Researcher: A helical methionine, close to several acidic residues, marks the site on our target, an acyl carrier protein from an unclassified Streptomyces. The binder is an antibody Fv, numbered sequentially along each chain.

Target: MVEAADTSSEAVFNQVVDVLVDELGVPRSKITPESHVFRDLGLDSLDLMTAVTLFEGRFGVTILDEDIGHMVVVQDAADVVLSKVRS

Starting Fv: VH: EVQLVESGGGVVQPGRSLRLSCAASGFTLSDYVMHWVRQAPGKGPEWVAVISGKGSLRHSADSVKGRFTISRDNSFNTLYLQMNSLGPEDTAVYYCAREELLKGRRRRSSVLGFWGQGTLVTVSS VL: QSVLTQPPSVSGAPGQRVTISCTGSSSNIEDGNSFHWYQQLPGRAPKLLIFDDDQRPSGVPDRFSGSKSGTSASLAITGLQTEDEAYYYCQSLDNSTDALVFGGGTKVTVL

Predicted complex (target, then binder):
């Protein structure tokens, strides 16, 4: 019996947050759906590159150049990932 | 075991182009951020370029911007560096390097845990 | 014009302690940046020696240690051995360009 991975909106958001916390060292207390990935979380463009690579690996998706332009706040990142998982 | 093997170096005249390859084995290349770093004779390393796992994001040093392009073909587990408009200042050993994933980090700055043996590029008239 | 400045050389007798400084330009290096150290033996590629200021990868002896203060870092080698004769490079992030930057290197000579 093979069980499907949890791809609910809430599960994806929580896993995106887990990457930011566990791999990029962002304090969990700083993270809300509205947190700005650069200004509020203190990430730089190399951190974003690392985050995107980790999301692609964790979720088995490809995040395109055009998707990056839409990733301003944490919820945007989760929404991009969710749309890729469900496509 | 993790291996990175660079190739494509050689002697070229100023103004010419060259393409370097980095064959990866022992890991899935697309899972990692990858870098090119060069080292001129007698000097410290100089970072050249970085590319995200699937290739959607790329960034390069100001010294090579517009002339060098990092790319990857994940189906062949291979990283590339296209070098155009070469000058004597580009003479160096070129390394590909794998960025390491650091769990529980609270710090900023990519770390390069595995380096290839390098390939020598000499730009000489 | 290195953003990270290292002394060109240091030396010590076997068994002694040596330290290598890495001074970051405060206009390029932010206080929260990590520092990494690489050892380069003659004719070889650099090898990761210390990461995240003070962490040793598996296989690196505990006589190598790192520390950080503000935008500067230090590598210490205790119990100096002849095989430690190599170049040592620090590395961090230049926040003004989002580029990795390396120091010019320090040659360690064992007397």
């Amino acid at each position: 019996m093979v069980e499907a991975a949890d791809t609910s909106s809430e599960a994806v958001f929580n896993q995106v947050v887990d990457v930011l916390v566990d791999e990029l060292g962002v304090p969990r207390s700083k993270i809300t759906p509205e947190s700005h990935v650069f200004r509020d979380l203190g990430l730089d463009s190399l951190d974003l590159m690392t985050a995107v690579t980790l999301f692609e690996g964790r979720f088995g998706v490809t995040i395109l150049d055009e998707d990056i332009g839409h990733m301003v706040v944490v919820q945007d990142a989760a929404d991009v990932v969710l749309s890729k998982v469900r496509s | 075991e993790v291996q990175l093997v660079e190739s494509g170096g050689g002697v070229v005249q100023p103004g010419r182009s060259l393409r370097l390859s980095c064959a990866a084995s022992g890991f899935t290349l697309s899972d990692y951020v990858m870098h090119w770093v060069r080292q001129a004779p007698g000097k410290g390393p100089e970072w050249v370029a970085v590319i995200s796992g699937k290739g959607s994001l790329r960034h390069s040093a100001d010294s090579v911007k517009g002339r060098f392009t990092i790319s990857r073909d994940n189906s062949f587990n291979t990283l590339y560096l296209q070098m155009n408009s070469l000058g004597p200042e580009d003479t160096a050993v070129y390394y590909c390097a794998r960025e390491e994933l650091l769990k529980g980090r609270r710090r900023r700055s990519s770390v390069l845990g595995f380096w290839g043996q390098g390939t020598l590029v000499t730009v000489s008239s | 014009q290195s953003v990270l400045t290292q002394p060109p050389s240091v030396s010590g007798a076997p068994g002694q302690r040596v330290t290598i400084s890495c001074t970051g330009s405060s206009s390029n290096i932010e206080d929260g940046n990590s520092f990494h150290w690489y050892q380069q033996l003659p004719g070889r590629a650099p090898k990761l020696l210390i990461f995240d200021d003070d962490q040793r990868p598996s296989g690196v002896p505990d006589r190598f240690s790192g520390s950080k203060s503000g935008t500067s870092a230090s590598l210490a080698i205790t119990g100096l051995q002849t095989e430690d004769e190599a170049y040592y490079y620090c590395q961090s992030l230049d926040n003004s360009t989002d580029a990795l930057v390396f120091g010019g290197g320090t040659k360690v000579t064992v007397l």

How do they meet?

Modeller: That methionine, target M49, lies against heavy-chain V33, V50, S52 and L57. Heavy-chain E99 hydrogen-bonds to target T50, and heavy-chain K103 forms a salt bridge with target E23. Every structure and outcome here comes from computation, with nothing measured in an assay. Each candidate is made from the template, the best design so far.

Researcher: What about heavy-chain R108F/S109I with light-chain D98S?

Modeller: That is expected to hurt badly. In the template, heavy-chain R108 grazes target G42, heavy-chain S109 has no stable contact, and light-chain D98 hydrogen-bonds to target S45 near the like-charged D44. The candidate cannot be placed reliably, so contacts leave the loss unexplained.

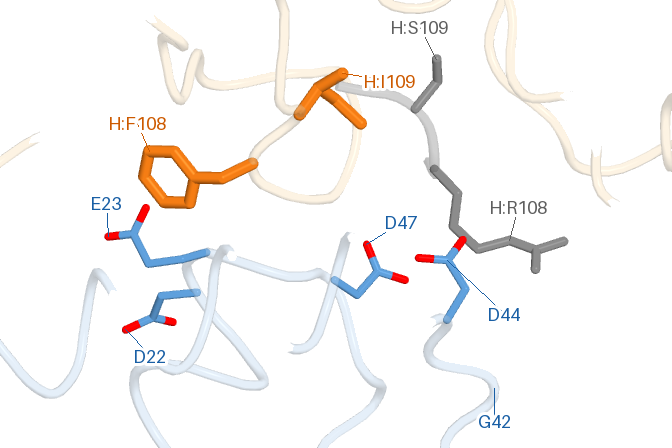
Heavy-chain R108F/S109I is overlaid on the earlier pose, with old side chains gray, new ones orange, and target D22, E23, G42, D44 and D47 blue. Here and below, any dashes link polar atoms that lie close in one sampled model; the discussion ignores those that don't recur across predictions.

Researcher: And heavy-chain K54G/S56G/S110P?

Modeller: It is more likely to bind, by the model, and becomes the template. Heavy-chain K54 rested against target E56 and T62, while heavy-chain S56 hydrogen-bonded to the target's I63 backbone. The glycines instead use their backbones to hydrogen-bond with target E56 and D65, perhaps because shedding side chains lets the loop fit closely. The proline also makes fuller contact with target L46, so the credit cannot be divided.

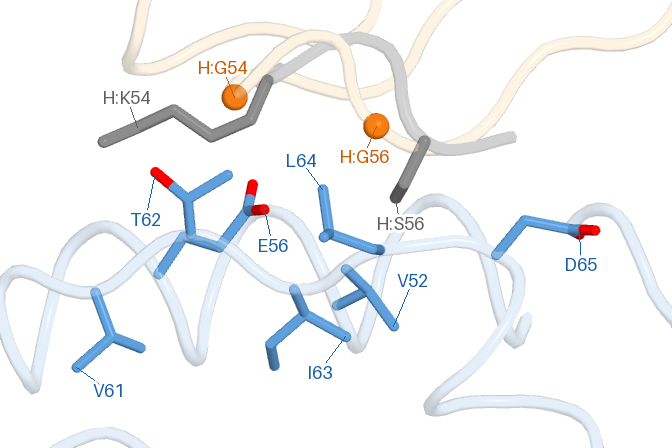
Heavy-chain K54G/S56G is shown with target E56, T62, I63 and D65.

Researcher: How does heavy-chain L57F/P110G fare?

Modeller: By the model, it is far less likely to bind. Heavy-chain L57 nestles among target M49, V52, D65 and I68, and heavy-chain P110 meets target L46. No dependable pose remains; the ring may fit poorly, or glycine may loosen its loop.

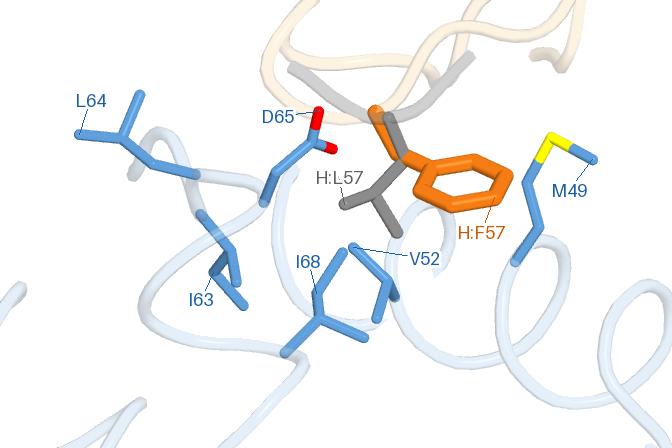
Heavy-chain L57F appears among target M49, V52, D65 and I68.

Researcher: What does heavy-chain G54K/G56S/L57I do?

Modeller: It is expected to hurt greatly. It replaces the glycines bonded to target E56 and D65 and moves the side-chain branch beside target M49 nearer the binder's backbone. Either could disturb the fit, but the new arrangement is uncertain.

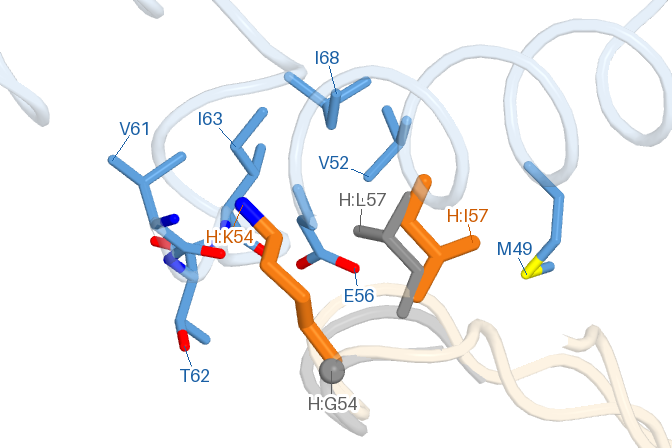
Heavy-chain G54K/L57I is overlaid on the earlier pose near target M49, V52, E56 and I68.

Researcher: And heavy-chain R105P with light-chain N95Q/D98S?

Modeller: This one is less likely to bind, by the model. Light-chain S98 removes a charge near target D44 but loses the hydrogen bond to target S45, possibly a poor trade. Light-chain Q95 only brushes target D44, and the proline retains a faint touch on target G25.

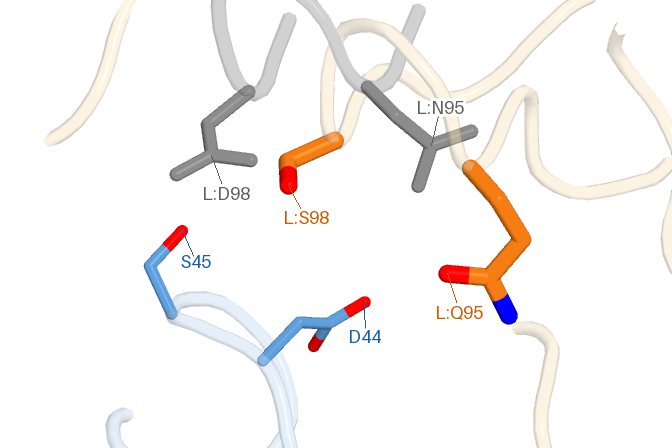
Light-chain N95Q/D98S is shown beside target D44 and S45.

Researcher: What about heavy-chain S30T/G56Y/L57I?

Modeller: Those mutations are expected to hurt severely. Heavy-chain S30 only skims target T53, so I suspect the others: tyrosine adds bulk where glycine bonds to target D65, and isoleucine reshapes the contact with target M49. There is no trustworthy pose to check this against.

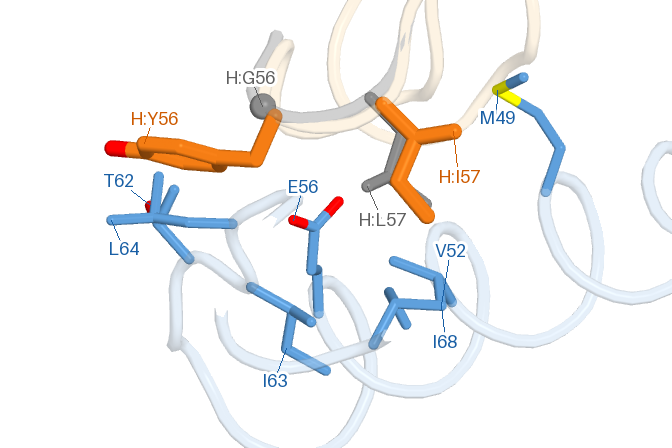
Heavy-chain G56Y/L57I is overlaid on the earlier pose near target M49, V52, I63 and I68.

Researcher: How about heavy-chain Y32A/P110I with light-chain D98Y?

Modeller: Binding is less likely, by the model. The new tyrosine leans on target D44, isoleucine keeps the contact with target L46, and alanine still grazes target T53. However, heavy-chain K103 and R106 lose their packing against target E23 and G25, which may account for the decline.

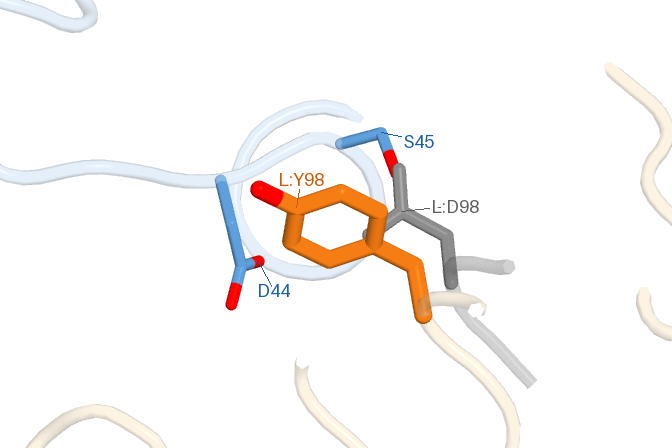
Light-chain D98Y appears with target D44 and S45.

Researcher: And heavy-chain Y32H/G54K/G56S?

Modeller: It is expected to hurt a great deal. Histidine still skims target T53, and lysine keeps the backbone bond to target E56. Serine, though, exchanges the bond to target D65 for one to I63, plus contact with L64. That suggests the D65 bond matters, although the mutation is not isolated.

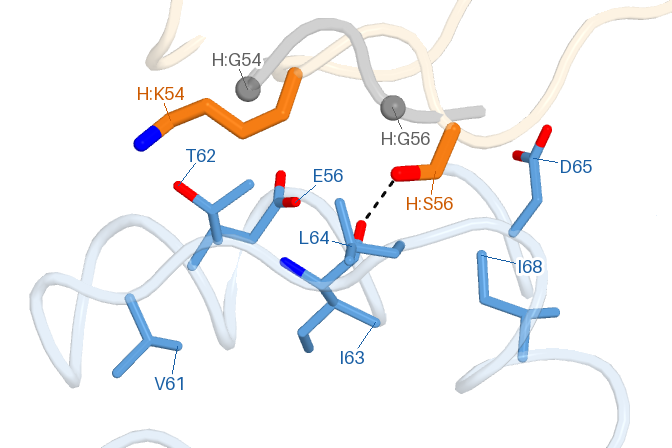
Heavy-chain G54K/G56S is shown with target E56, I63, L64 and D65.

Researcher: What comes of heavy-chain Y32N/I51F/L57V?

Modeller: The model makes it much less likely to bind. Heavy-chain Y32 and I51 touch the target only lightly, whereas heavy-chain L57 is deeply engaged. Valine may be too short to span target M49 and I68, though no reliable placement emerges.

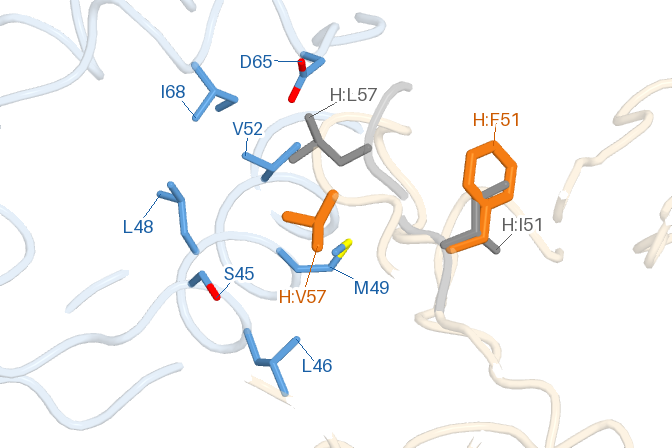
Heavy-chain I51F/L57V is overlaid on the earlier pose near target M49, V52, D65 and I68.

Researcher: And heavy-chain S30T/K103W/R105M?

Modeller: This is expected to hurt substantially. Heavy-chain K103 lay against target E23, but tryptophan finds no lasting contact, and neither does threonine. Methionine merely brushes target D22 and E23. Removing positive charges beside this acidic patch may be the cost.

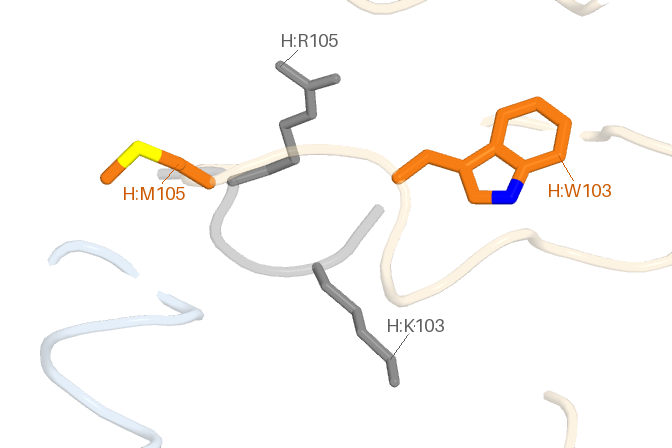
Heavy-chain K103W/R105M is shown with the old binder overlaid on the new pose and no target residue close enough to draw.

Researcher: What about heavy-chain G53S/L102R?

Modeller: Binding becomes far less likely, by the model. Heavy-chain G53 hydrogen-bonds through its backbone to target T53, where even serine might crowd it; heavy-chain L102 only grazes target E23. Without a credible pose, the cause stays open.

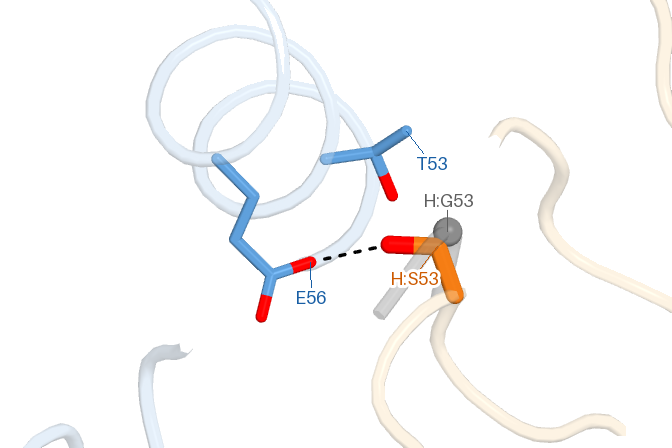
Heavy-chain G53S appears beside target T53 and E56.

Researcher: How does heavy-chain S52L/G56S do?

Modeller: The pair is expected to hurt badly. Both mutations enlarge small residues, one against target M49 and the other bonded to target D65. Crowding is plausible, but the candidate's position is unresolved.

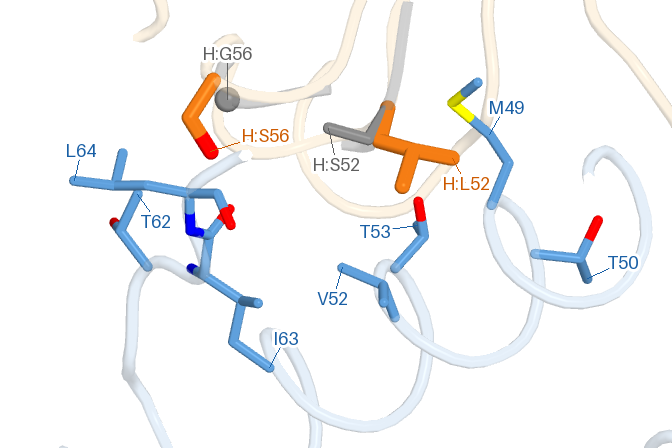
Heavy-chain S52L/G56S is overlaid on the earlier pose near target M49, T53, I63 and L64.

Researcher: And heavy-chain E99L/R108F with light-chain N28S?

Modeller: These are expected to help, and all enter the template. Heavy-chain L99 gives up glutamate's hydrogen bond to target T50 for nonpolar contact with target L46, also removing a negative charge facing an acidic protein. Where arginine skimmed target G42 and D47, heavy-chain F108 lies against target D22, E23 and L24. Light-chain position 28 still lacks a stable contact.

Elsewhere, heavy-chain L101 shifts from target L54 to T50, heavy-chain L57 reaches target L64, and light-chain L93 meets target D44, while heavy-chain K103 and R106 lose their packing. Better nonpolar fit may explain the gain, but no single mutation can claim it.

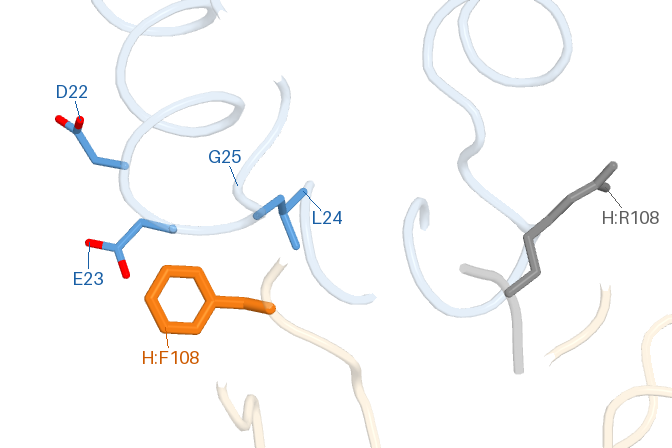
Heavy-chain R108F is shown near target D22, E23, L24 and G25, with the old binder overlaid on the new pose.

Researcher: What does heavy-chain Y32K/L57N do?

Modeller: It leaves the Fv much less likely to bind, by the model. Asparagine gains a hydrogen bond to target D65 but loses leucine's contacts with target V52, I63 and L64. Lysine, like tyrosine, hardly reaches target T53. New hydrogen bonds, here and elsewhere, apparently cannot replace that hydrophobic packing.

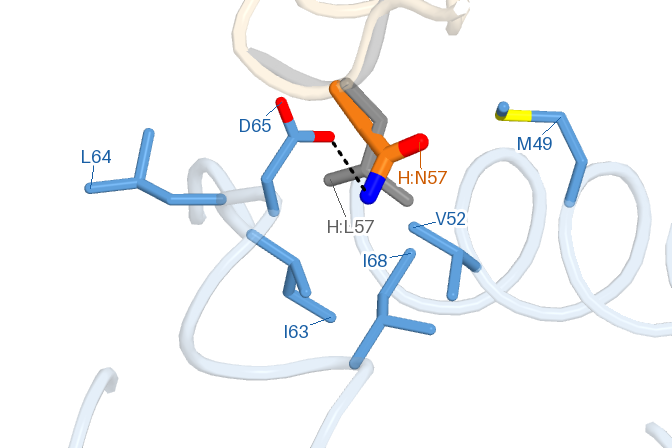
Heavy-chain L57N appears among target M49, V52, I63, L64, D65 and I68.

Researcher: And heavy-chain L101F/R107T/F108H?

Modeller: That set is expected to hurt greatly. Heavy-chain F101 adds contact with target L54, but threonine loses arginine's salt bridge to target D47, and histidine leaves the target's D22 to L24 stretch. Heavy-chain L99 also comes off target L46. These losses seem to outweigh the loop's new hydrogen bonds.

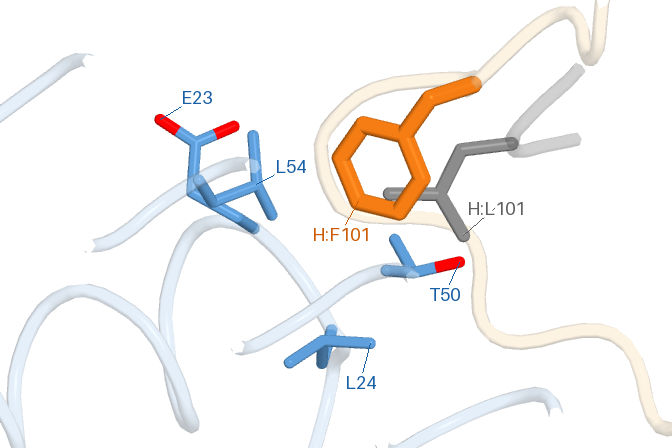
Heavy-chain L101F is shown with target E23, L24, T50 and L54.

Researcher: What about heavy-chain S109I with light-chain D98S?

Modeller: By the model, this candidate is more likely to bind, so both mutations carry forward. Light-chain D98 rested against target S45; serine hydrogen-bonds to it and may ease repulsion from target D44. Heavy-chain position 109 has no stable contact before or after, but neighbouring F108 gains a backbone bond with target L24, while heavy-chain L101 leaves target E23. Every mutation from the first candidate is now present, so their effect appears to depend on the surrounding sequence.

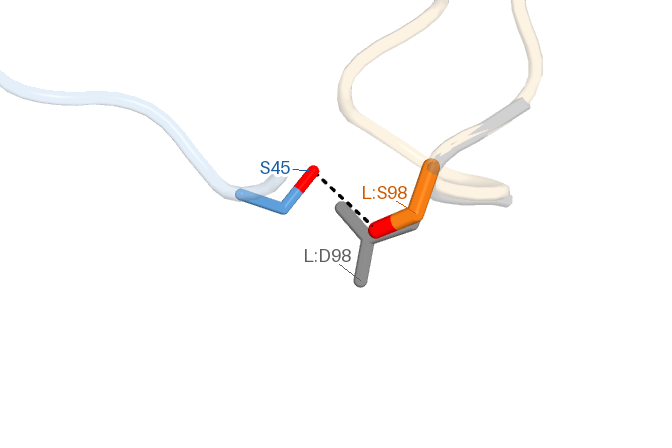
Light-chain D98S appears beside target S45.

Researcher: And heavy-chain S52G/G53D/L99Q?

Modeller: It is expected to hurt severely. It removes a side chain against target M49, puts an acid where glycine bonds to target T53, and makes the partner of target L46 polar. Any could contribute, and no convincing pose separates them.

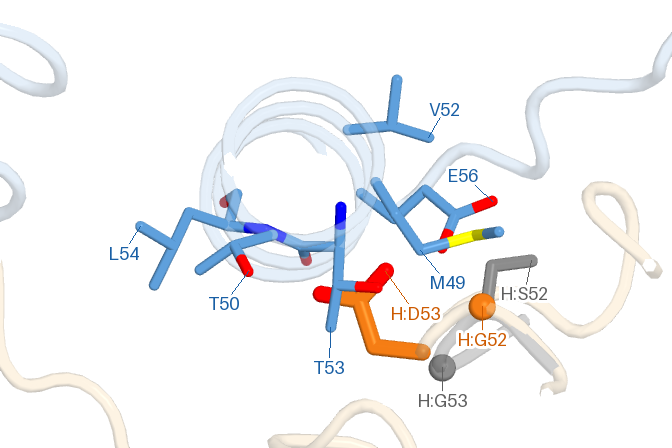
Heavy-chain S52G/G53D is overlaid on the earlier pose near target M49, T53 and E56.

Researcher: How does heavy-chain S52F/L57W fare?

Modeller: It is far less likely to bind, by the model. Serine and leucine both sit against target M49, and large rings probably overfill that space, although the complex is too uncertain to show it.

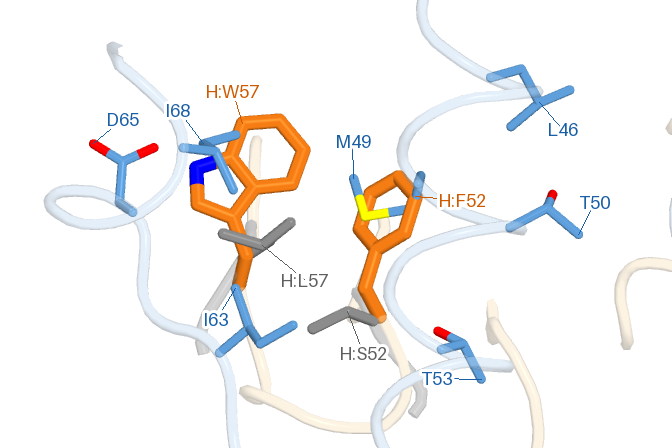
Heavy-chain S52F/L57W is overlaid on the earlier pose near target M49, T53, D65 and I68.

Researcher: Which design is best overall?

Modeller: The one carrying heavy-chain K54G/S56G/E99L/R108F/S109I/S110P and light-chain N28S/D98S. By the model, it is far more likely to bind than the starting Fv, and its interface is confidently predicted.

Final Fv: VH: EVQLVESGGGVVQPGRSLRLSCAASGFTLSDYVMHWVRQAPGKGPEWVAVISGGGGLRHSADSVKGRFTISRDNSFNTLYLQMNSLGPEDTAVYYCARLELLKGRRRFIPVLGFWGQGTLVTVSS VL: QSVLTQPPSVSGAPGQRVTISCTGSSSSIEDGNSFHWYQQLPGRAPKLLIFDDDQRPSGVPDRFSGSKSGTSASLAITGLQTEDEAYYYCQSLDNSTSALVFGGGTKVTVL

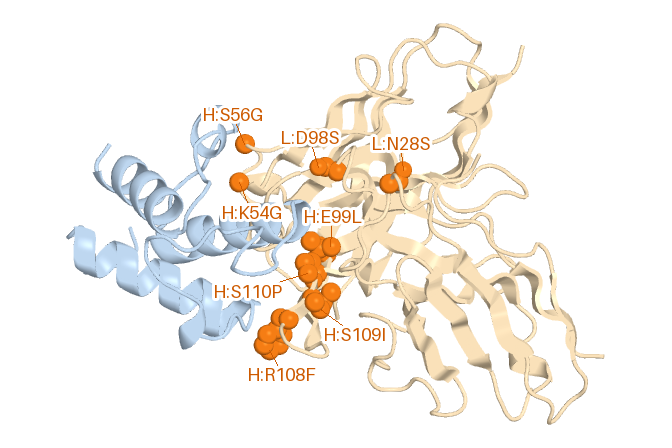
The whole final complex shows the target in pale blue, the binder in pale orange, and side chains that differ from the start as orange spheres.

Researcher: What does this target want from a binder?

Modeller: The predictions favor a close fit around target M49, made by heavy-chain V33, V50, a small serine at 52 and leucine at 57. They favor glycines at heavy-chain 53, 54 and 56, whose backbones hydrogen-bond to target T53, E56 and D65.

In the third heavy-chain loop, they favor nonpolar L99 and P110 against target L46, and L101 and F108 against target L24, with a positive R107 paired to target D47. Light-chain L93 rests on target D44, and a neutral light-chain S98 suits target S45 in this sequence context.

They argue against bulk at heavy-chain 52, 53, 54 and 56, and against giving up the salt bridge to target D47. Every candidate replacing heavy-chain L57, whether with an aromatic, beta-branched or polar residue, is predicted to be far less likely to bind. Since the mutations always come in groups, these preferences for individual positions remain inferences.